Researcher: How does a helical binder cover a site that mixes greasy aromatic rings with exposed backbone groups seeking hydrogen bonds? The site belongs to a Panacea domain-containing protein from Bacillota.

Target: MYKALDIARYILYIYTQMGLPITNLKLQKMLYFVQRESLRVNDEAMFKEVIEAWQFGPVVPEVYYRYAGYGGMKIEVFEDPKIYINSNDINLIDNVIERYKNQNPWLMVDETHSRGLAWDRACSNCQSFYHPIISLEEIKNYG

Starting 65-residue minibinder: MRLSEEERERLIFFLDELLFALDYFYEKIEETGAAKTPEERAEAERAYRRANRLVLAMYEYVVSQ

Predicted structure:
């Protein structure tokens, strides 16, 4: 199990190498999809940090604030982050990267996201002054 | 006058959502091509960077309390 920030650095590096750098908002969705794939394929979380439901999608807060200086702009990471990720987990992450490289990851999910998917189910308590956590069970089953 | 823990948590929540909304709004402007010229894009970027820096400064201040 890895740190979410290490997975994020790998994702950013690979997208930069592909000439398709991504924003912080897409990065958060990529972290969500990587976690979902890991739970579905390997029955294990890729990272331990919680994913919160914010108003426009899932967020890993530590990662969001690490890259907050970019705002909504593309994030480029040109140097190899020198992070060890085993070959099975690399293949899993690379497959998710390839699957979403040319897509807005929320276009297919946004209309159903508010109506019963993991984000919507976690957000049932959105009347409080905190972000609900999207549980691993919700991510696996209702993504 | 000092903030309570609950007041600090509320401020952090609103700042999180404000930052997220600003980032989302800027990304949508970029996606839709609303800024048609390089000059319009540069002006929009400068305005956005000022707002982003202000929100982050407010966040850092509140967190440090």
């Amino acid at each position: 199990m890895y740190k979410a920030l290490d997975i994020a650095r790998y994702i950013l590096y690979i997208y930069t190498q592909m000439g398709l750098p991504i924003t912080n908002l897409k990065l958060q969705k990529m972290l969500y999809f990587v976690q979902r794939e890991s739970l579905r394929v390997n029955d294990e979380a890729m990272f331990k940090e919680v994913i919160e439901a914010w108003q426009f999608g899932p967020v890993v807060p530590e990662v969001y604030y690490r890259y907050a200086g970019y705002g909504g702009m593309k994030i480029e990471v040109f140097e190899d982050p020198k992070i060890y990720i085993n070959s099975n987990d690399i293949n899993l992450i690379d497959n998710v990267i390839e699957r979403y490289k040319n897509q807005n990851p929320w276009l297919m999910v946004d209309e159903t996201h508010s109506r019963g998917l993991a984000w919507d189910r976690a957000c049932s308590n959105c009347q409080s002054f905190y972000h609900p956590i999207i549980s691993l069970e919700e991510i696996k089953n209702y993504g | 006058m000092r903030l309570s823990e609950e007041e600090r948590e509320r401020l952090i929540f609103f700042l999180d959502e404000l930052l997220f909304a600003l980032d989302y709004f800027y990304e949508k402007i970029e996606e839709t091509g609303a800024a048609k010229t390089p000059e319009e894009r540069a002006e929009a970027e400068r305005a956005y960077r000022r707002a982003n820096r202000l929100v982050l400064a407010m966040y850092e201040y509140v967190v440090s309390q």

Modeller: All the structures and binding outcomes here are computed, not measured. The binder's first helix lies across target W54, F56, Y64 and F129, while its second runs past target Y65, A68 and M73. Each design is compared with the parent sequence, meaning the best so far.

Researcher: Take F14E/D16E/K28E. F14 rests on target F129, D16 hydrogen-bonds to target Y65, and K28 grazes target N104. Is predicted binding stronger or weaker?

Modeller: Weaker, so the parent sequence stays. E16 adds a hydrogen bond to target H131, but E14 has no steady contact, and binder E17 loses its bond to the backbone of target Q55. Replacing a packed ring with a charge may contribute.

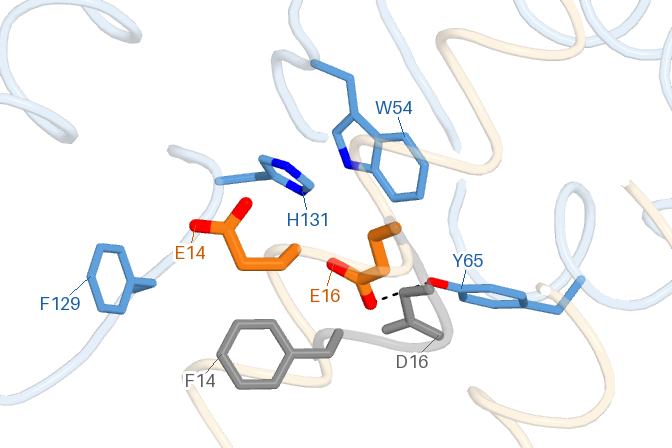
D16E and F14E near target W54, Y65, F129 and H131, with old side chains gray, new ones orange and target residues blue. These views use one predicted model apiece and draw its polar contacts as dashes; the text follows the consensus of the predictions, so the two can differ.

Researcher: Y59R replaces a ring lying against target Y65. Is predicted binding diminished?

Modeller: No, it is about equal, and the edit is not kept. R59 still meets target Y65, perhaps because its flat guanidinium group can also lie against a ring.

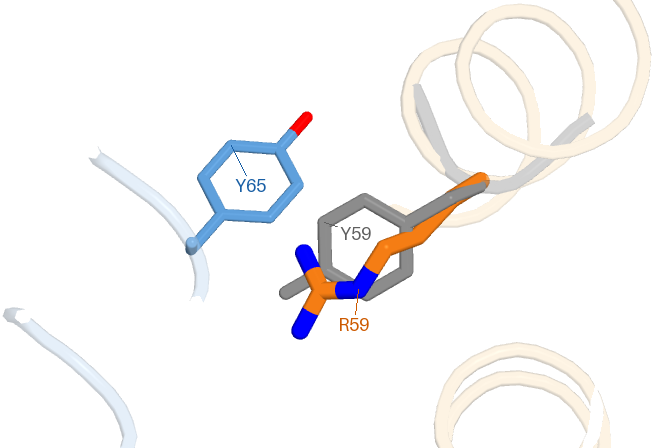
Y59R beside target Y65.

Researcher: Binder F13 touches target F129, Y130 and H131. Binder Y48 touches target G71 and M73 and hydrogen-bonds to the G72 backbone. What does F13Y/Y48H do to predicted affinity?

Modeller: Raises it, and this becomes the parent sequence. Y13 keeps the same partners, while H48 keeps the hydrogen bond but sheds the packing. These contacts don't explain the gain or say which edit supplies it.

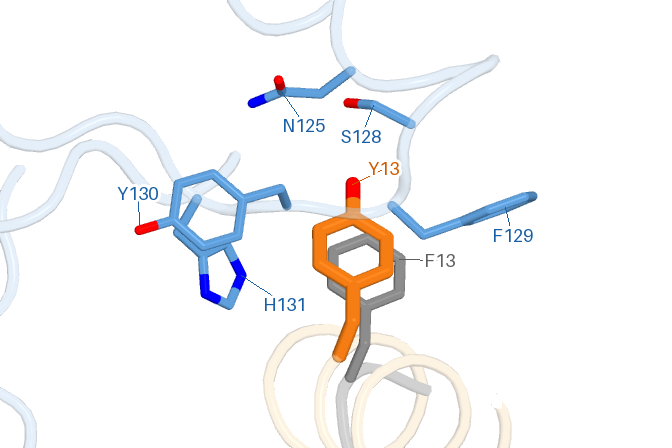
F13Y beside target F129, Y130 and H131.

Researcher: Binder E17 hydrogen-bonds to target Q55 and H131, and binder F20 sits among target L25, W54, F56, V59 and Y64. Is E17R/F20W expected to bind more strongly or more weakly?

Modeller: Far more weakly, and it is dropped. No reliable bound structure emerges, so there are no new contacts to read. Reversing a charge and enlarging an enclosed ring could each disrupt the fit.

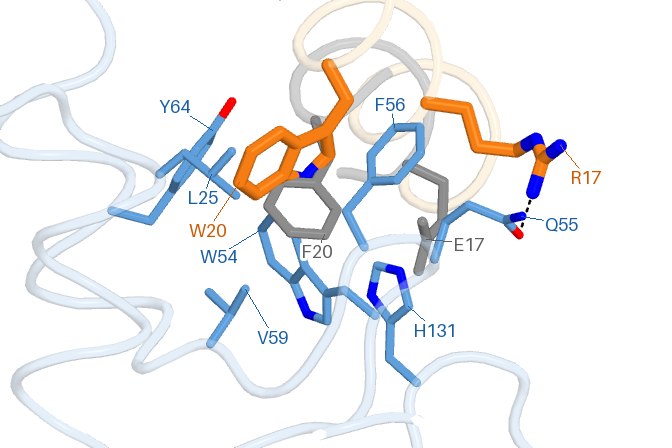
E17R and F20W among target W54, Q55, F56, Y64 and H131.

Researcher: Binder D16 touches target W54 and H131 and hydrogen-bonds to Y65. Binder K28 leans on target W106, and binder E31 hydrogen-bonds to target N104 and W106. Does D16V/K28V/E31T diminish modelled binding?

Modeller: No, it is about the same, and the parent sequence stands. V16 retains only target W54, V28 still meets target W106, and T31 keeps the hydrogen bond to that tryptophan. The aspartate's bond seems dispensable, unless the other edits compensate.

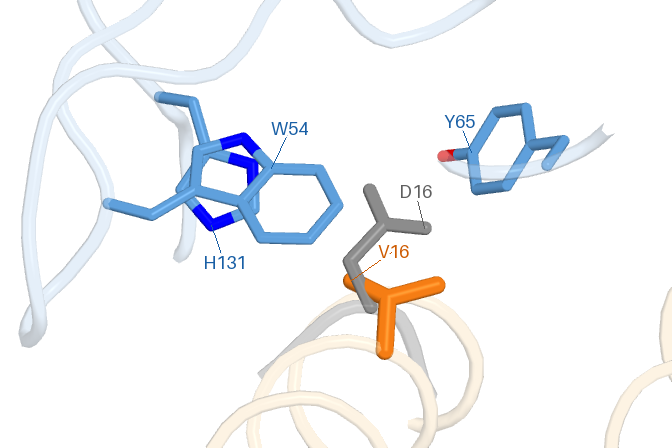
D16V near target W54, Y65 and H131.

Researcher: In R10E/F20L/A21G, the old arginine touches target F129, the phenylalanine occupies the hollow around target W54, and the alanine brushes target F56. What happens to predicted affinity?

Modeller: It rises, and all three edits carry forward. E10 and G21 keep their predecessors' contacts. L20 gives up target G57 and V59 but holds L25, W54, F56 and Y64, and its backbone hydrogen-bonds to that tyrosine. Leucine may fit the hollow more comfortably, though its effect isn't isolated.

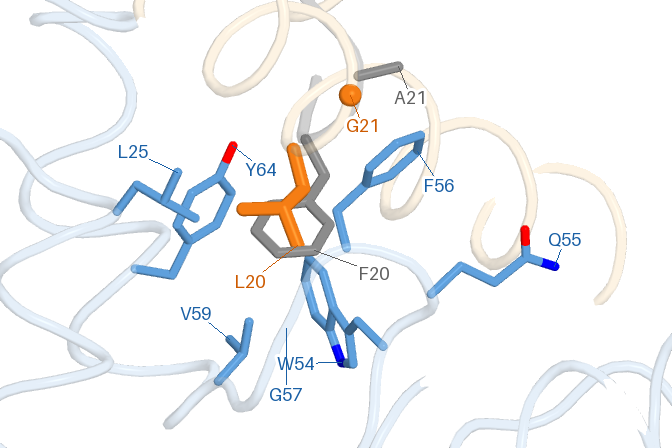
F20L and A21G near target L25, W54, F56 and Y64.

Researcher: Binder K28 now has no steady partner, E45 lies against target M73, and binder H48 hydrogen-bonds to the target G72 backbone. Is predicted binding stronger or weaker with K28R/E45D/H48R?

Modeller: Much weaker, so none is kept. R28 reaches target W106 and R48 preserves the backbone bond, but D45 loses target M73, plausibly because it is shorter. Binder D16 and E17 also lose interactions with target H131, suggesting a wider shift.

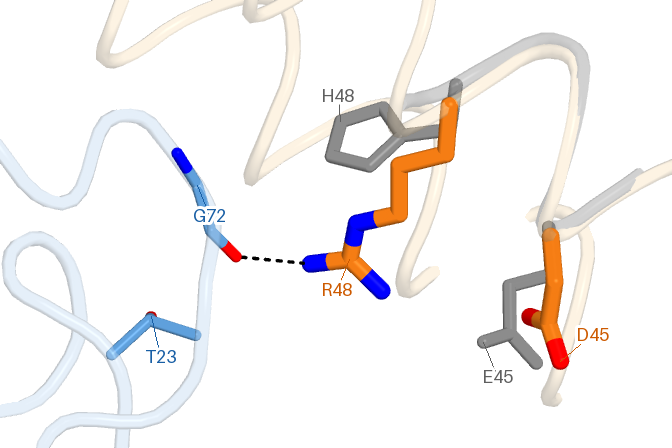
H48R and E45D with target T23 and G72, the old binder overlaid on the new pose.

Researcher: Binder Y13 lies along target F129, Y130 and H131 and here hydrogen-bonds to Q55. Binder D23 hydrogen-bonds to target Y64 and the G72 backbone. Is computed binding diminished by Y13N/D23S?

Modeller: Yes, greatly, and the design is discarded. N13 bonds to the backbone of target F129 but loses Y130 and Q55. S23 bonds to the backbone of target G71 and G72 but loses Y64. The new hydrogen bonds apparently cannot replace what the larger side chains reach.

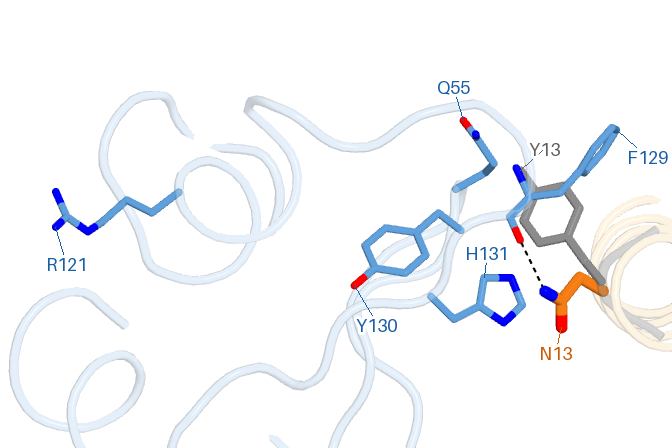
Y13N near target Q55, F129, Y130 and H131.

Researcher: Y59W changes only the tyrosine resting on target Y65. What does it do to predicted affinity?

Modeller: Raises it, and W59 joins the parent sequence. It also rests on target Y65, while some contacts elsewhere lapse. Since arginine makes little difference here, the broader indole surface is a likely reason for the gain.

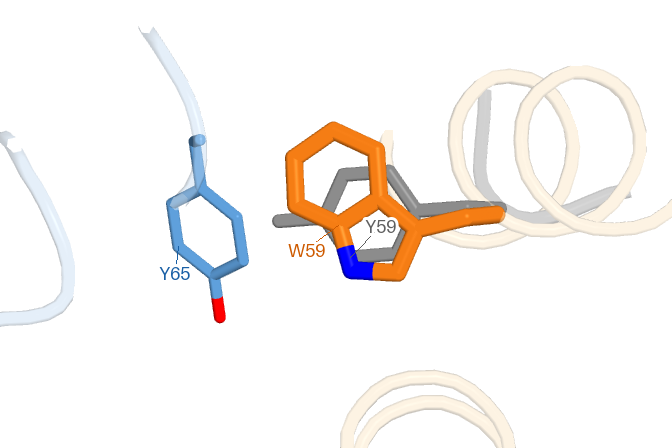
Y59W beside target Y65.

Researcher: Consider Y13R/G21Y/E31L. Y13 covers target F129, Y130 and H131, G21 skims target F56, and E31 hydrogen-bonds to target N104. Stronger or weaker in the prediction?

Modeller: Weaker, so the parent sequence holds. Y21 packs against target F56, and L31 swaps its hydrogen bond for packing against target N104 and W106. R13 bonds to the target F129 backbone but, like asparagine, misses Y130, which may outweigh the added packing.

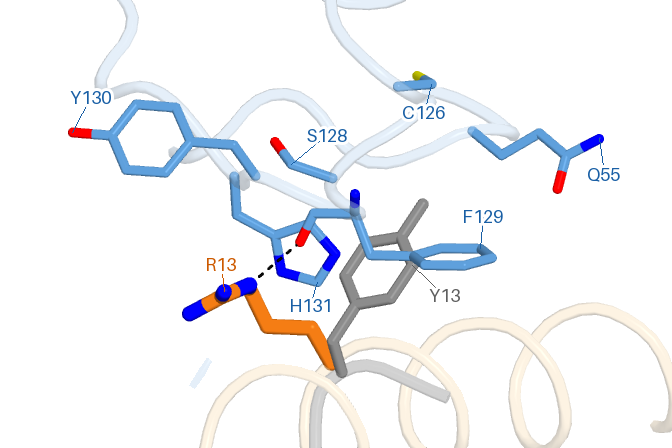
Y13R beside target F129, Y130 and H131.

Researcher: Y13F/E45R/N52D changes that tyrosine again, along with E45, which touches target M73, and N52, which hydrogen-bonds to the target A68 backbone. Is predicted binding diminished?

Modeller: Yes, sharply, and the edits are dropped. F13 keeps the tyrosine's partners, but R45 loses target M73, and D52 moves to target G71 and G72. Aspartate cannot donate a hydrogen bond as asparagine does, which may explain the move. Binder L19 and D23 also let go of target Y64, so the cause is unresolved.

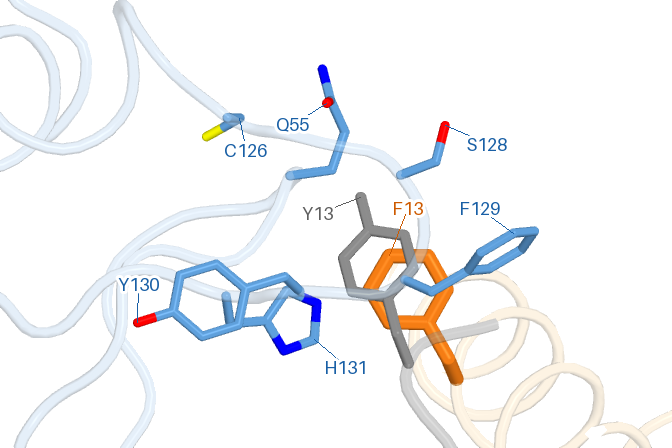
Y13F beside target F129, Y130 and H131.

Researcher: Binder E10 leans on target F129, and binder E31 hydrogen-bonds to target N104. What does E10G/E31D do to modelled affinity?

Modeller: Nothing meaningful, and the parent sequence stays. G10 scarcely reaches target F129, while D31 keeps the bond and touches target W106. These positions at the ends of the interface appear tolerant.

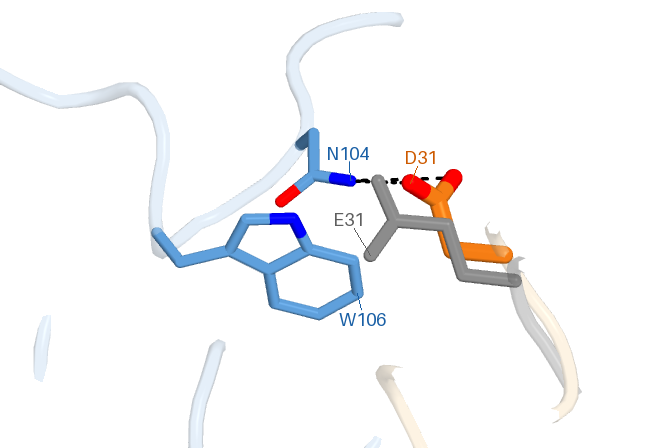
E31D near target N104 and W106.

Researcher: Y13H/E27M alters the ring on target F129, Y130 and H131, plus a glutamate that hydrogen-bonds to target T23 and touches L25. Is expected binding stronger or weaker?

Modeller: Weaker, and neither edit is kept. M27 trades the hydrogen bond for packing that extends to target G72 and P105. H13 bonds to the target F129 backbone but loses Y130, again a possible cost.

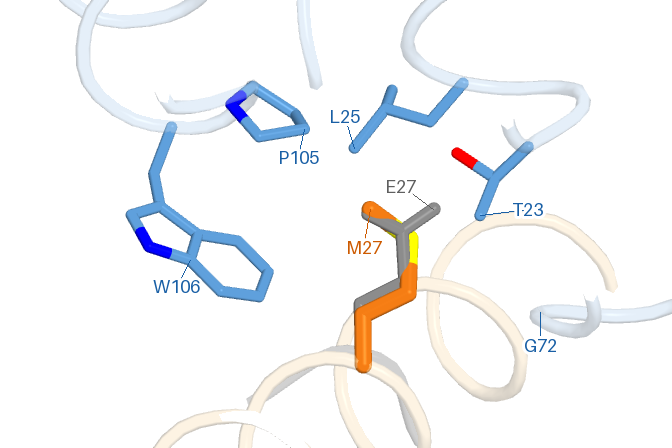
E27M among target T23, L25, G72 and P105.

Researcher: Binder F25 has no steady contact, E27 meets target T23 and L25, and binder R49 rests on target M73. Does F25H/E27I/R49M diminish predicted binding?

Modeller: No, it enhances it, giving a new parent sequence. I27 packs against target T23, L25, G72 and W106, M49 spans target Y70 and M73, and H25 just brushes target F56. Binder Y24 and T32 also pick up target V109 and W106, respectively. Nonpolar side chains probably suit these patches better than charged ones, though no single edit can be credited.

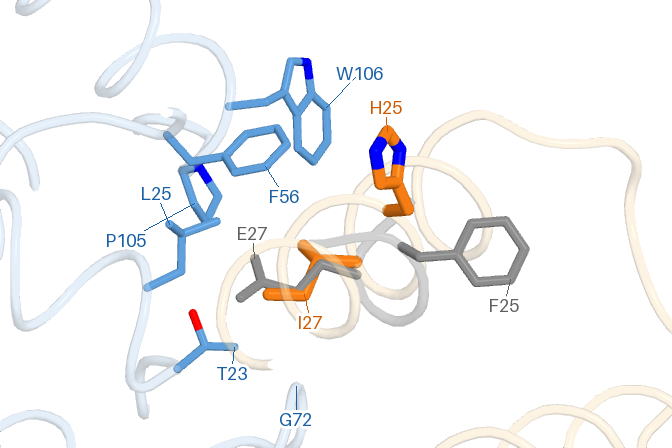
E27I and F25H near target T23, L25, F56, G72 and W106.

Researcher: Binder E17 hydrogen-bonds to target H131 and the Q55 backbone, binder L20 fills the hollow by target W54, and binder L56 touches target Y65 and A68. What does E17L/L20A/L56V do to computed affinity?

Modeller: Lowers it greatly, so the design is set aside. L17 loses the hydrogen bonds, A20 no longer reaches target L25 or Y64, and V56 loses target Y65. Lost polar pairing and underfilled space probably both contribute.

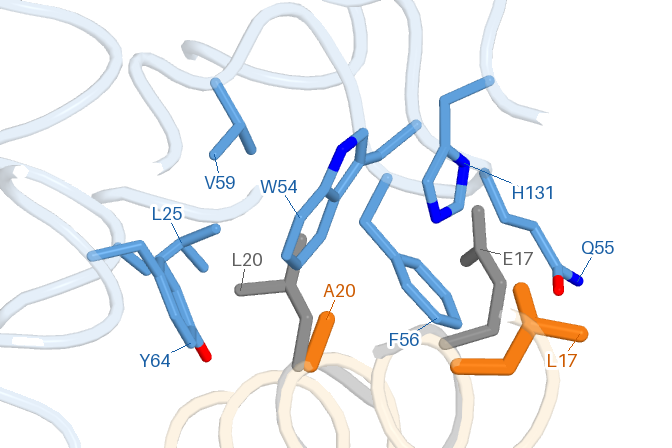
L20A and E17L among target L25, W54, Q55, Y64 and H131.

Researcher: In Y13N/F14Y/I27T, the old Y13 covers target F129, Y130 and H131, F14 shares target F129, and I27 meets target T23, L25, G72 and W106. Is modelled binding stronger or weaker?

Modeller: Far weaker, leaving the parent sequence in place. Y14 keeps its partner, but N13 again loses target Y130 while bonding to the F129 backbone, and T27 touches only target P105. Losing packing in both regions is the likely cost.

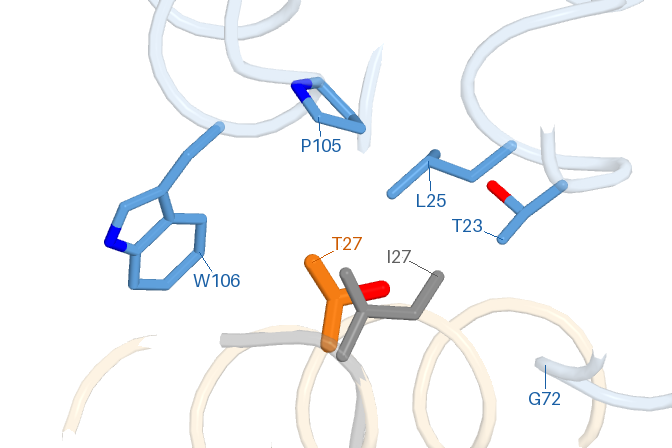
I27T near target T23, L25, P105 and W106.

Researcher: E17Q replaces the acid that lies against target W54 and hydrogen-bonds to H131 and the Q55 backbone. Is predicted binding diminished?

Modeller: Yes, so E17 stays. Q17 only grazes target Q55, and binder L19, L56 and W59 lose interactions with target Y65. Glutamine is nearly the same size, so this lone edit suggests that the carboxylate itself matters.

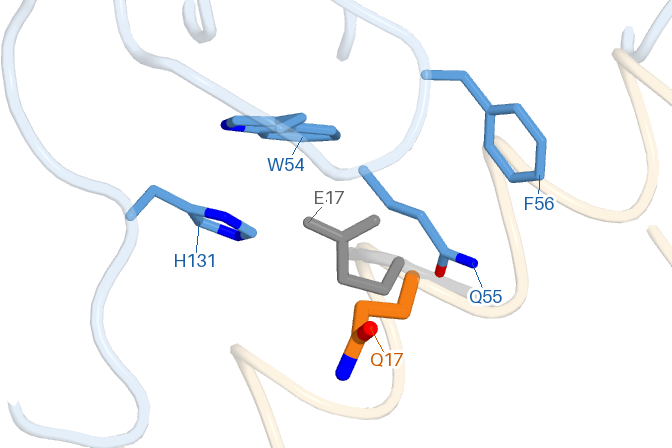
E17Q near target W54, Q55 and H131.

Researcher: Which design is best overall?

Modeller: The one carrying R10E/F13Y/F20L/A21G/F25H/E27I/Y48H/R49M/Y59W, which is predicted to bind far better than the start, with a confidently modelled interface.

Its sequence: MRLSEEEREELIYFLDELLLGLDYHYIKIEETGAAKTPEERAEAERAHMRANRLVLAMWEYVVSQ

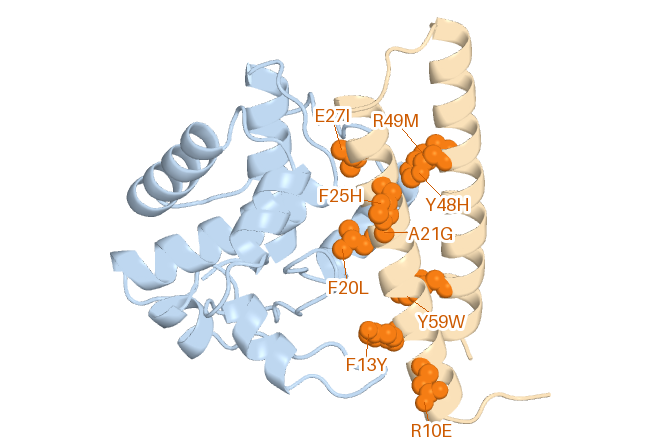
The final complex, with the target pale blue, the binder pale orange and side chains that differ from the start as orange spheres.

Researcher: What does this target want from a binder?

Modeller: Single edits give the clearest evidence: the predictions favor glutamate at binder position 17, facing target Q55 and H131, and tryptophan at 59, against target Y65. From combined edits, they favor tyrosine at 13 reaching target Y130, leucine at 20 in the aromatic hollow, isoleucine at 27 by target L25 and W106, and methionine at 49 by target Y70 and M73.

They also favor keeping binder D23, H48 and N52 hydrogen-bonded to the target stretch from Y64 to G72, and binder E45 against target M73. Binder positions 10, 16, 28 and 31 look more forgiving. The changes to avoid, mostly seen alongside other edits, are removing the acid at 17, putting alanine or tryptophan at 20, and trading the six-membered ring at 13 for a polar side chain that gains a backbone hydrogen bond but misses target Y130.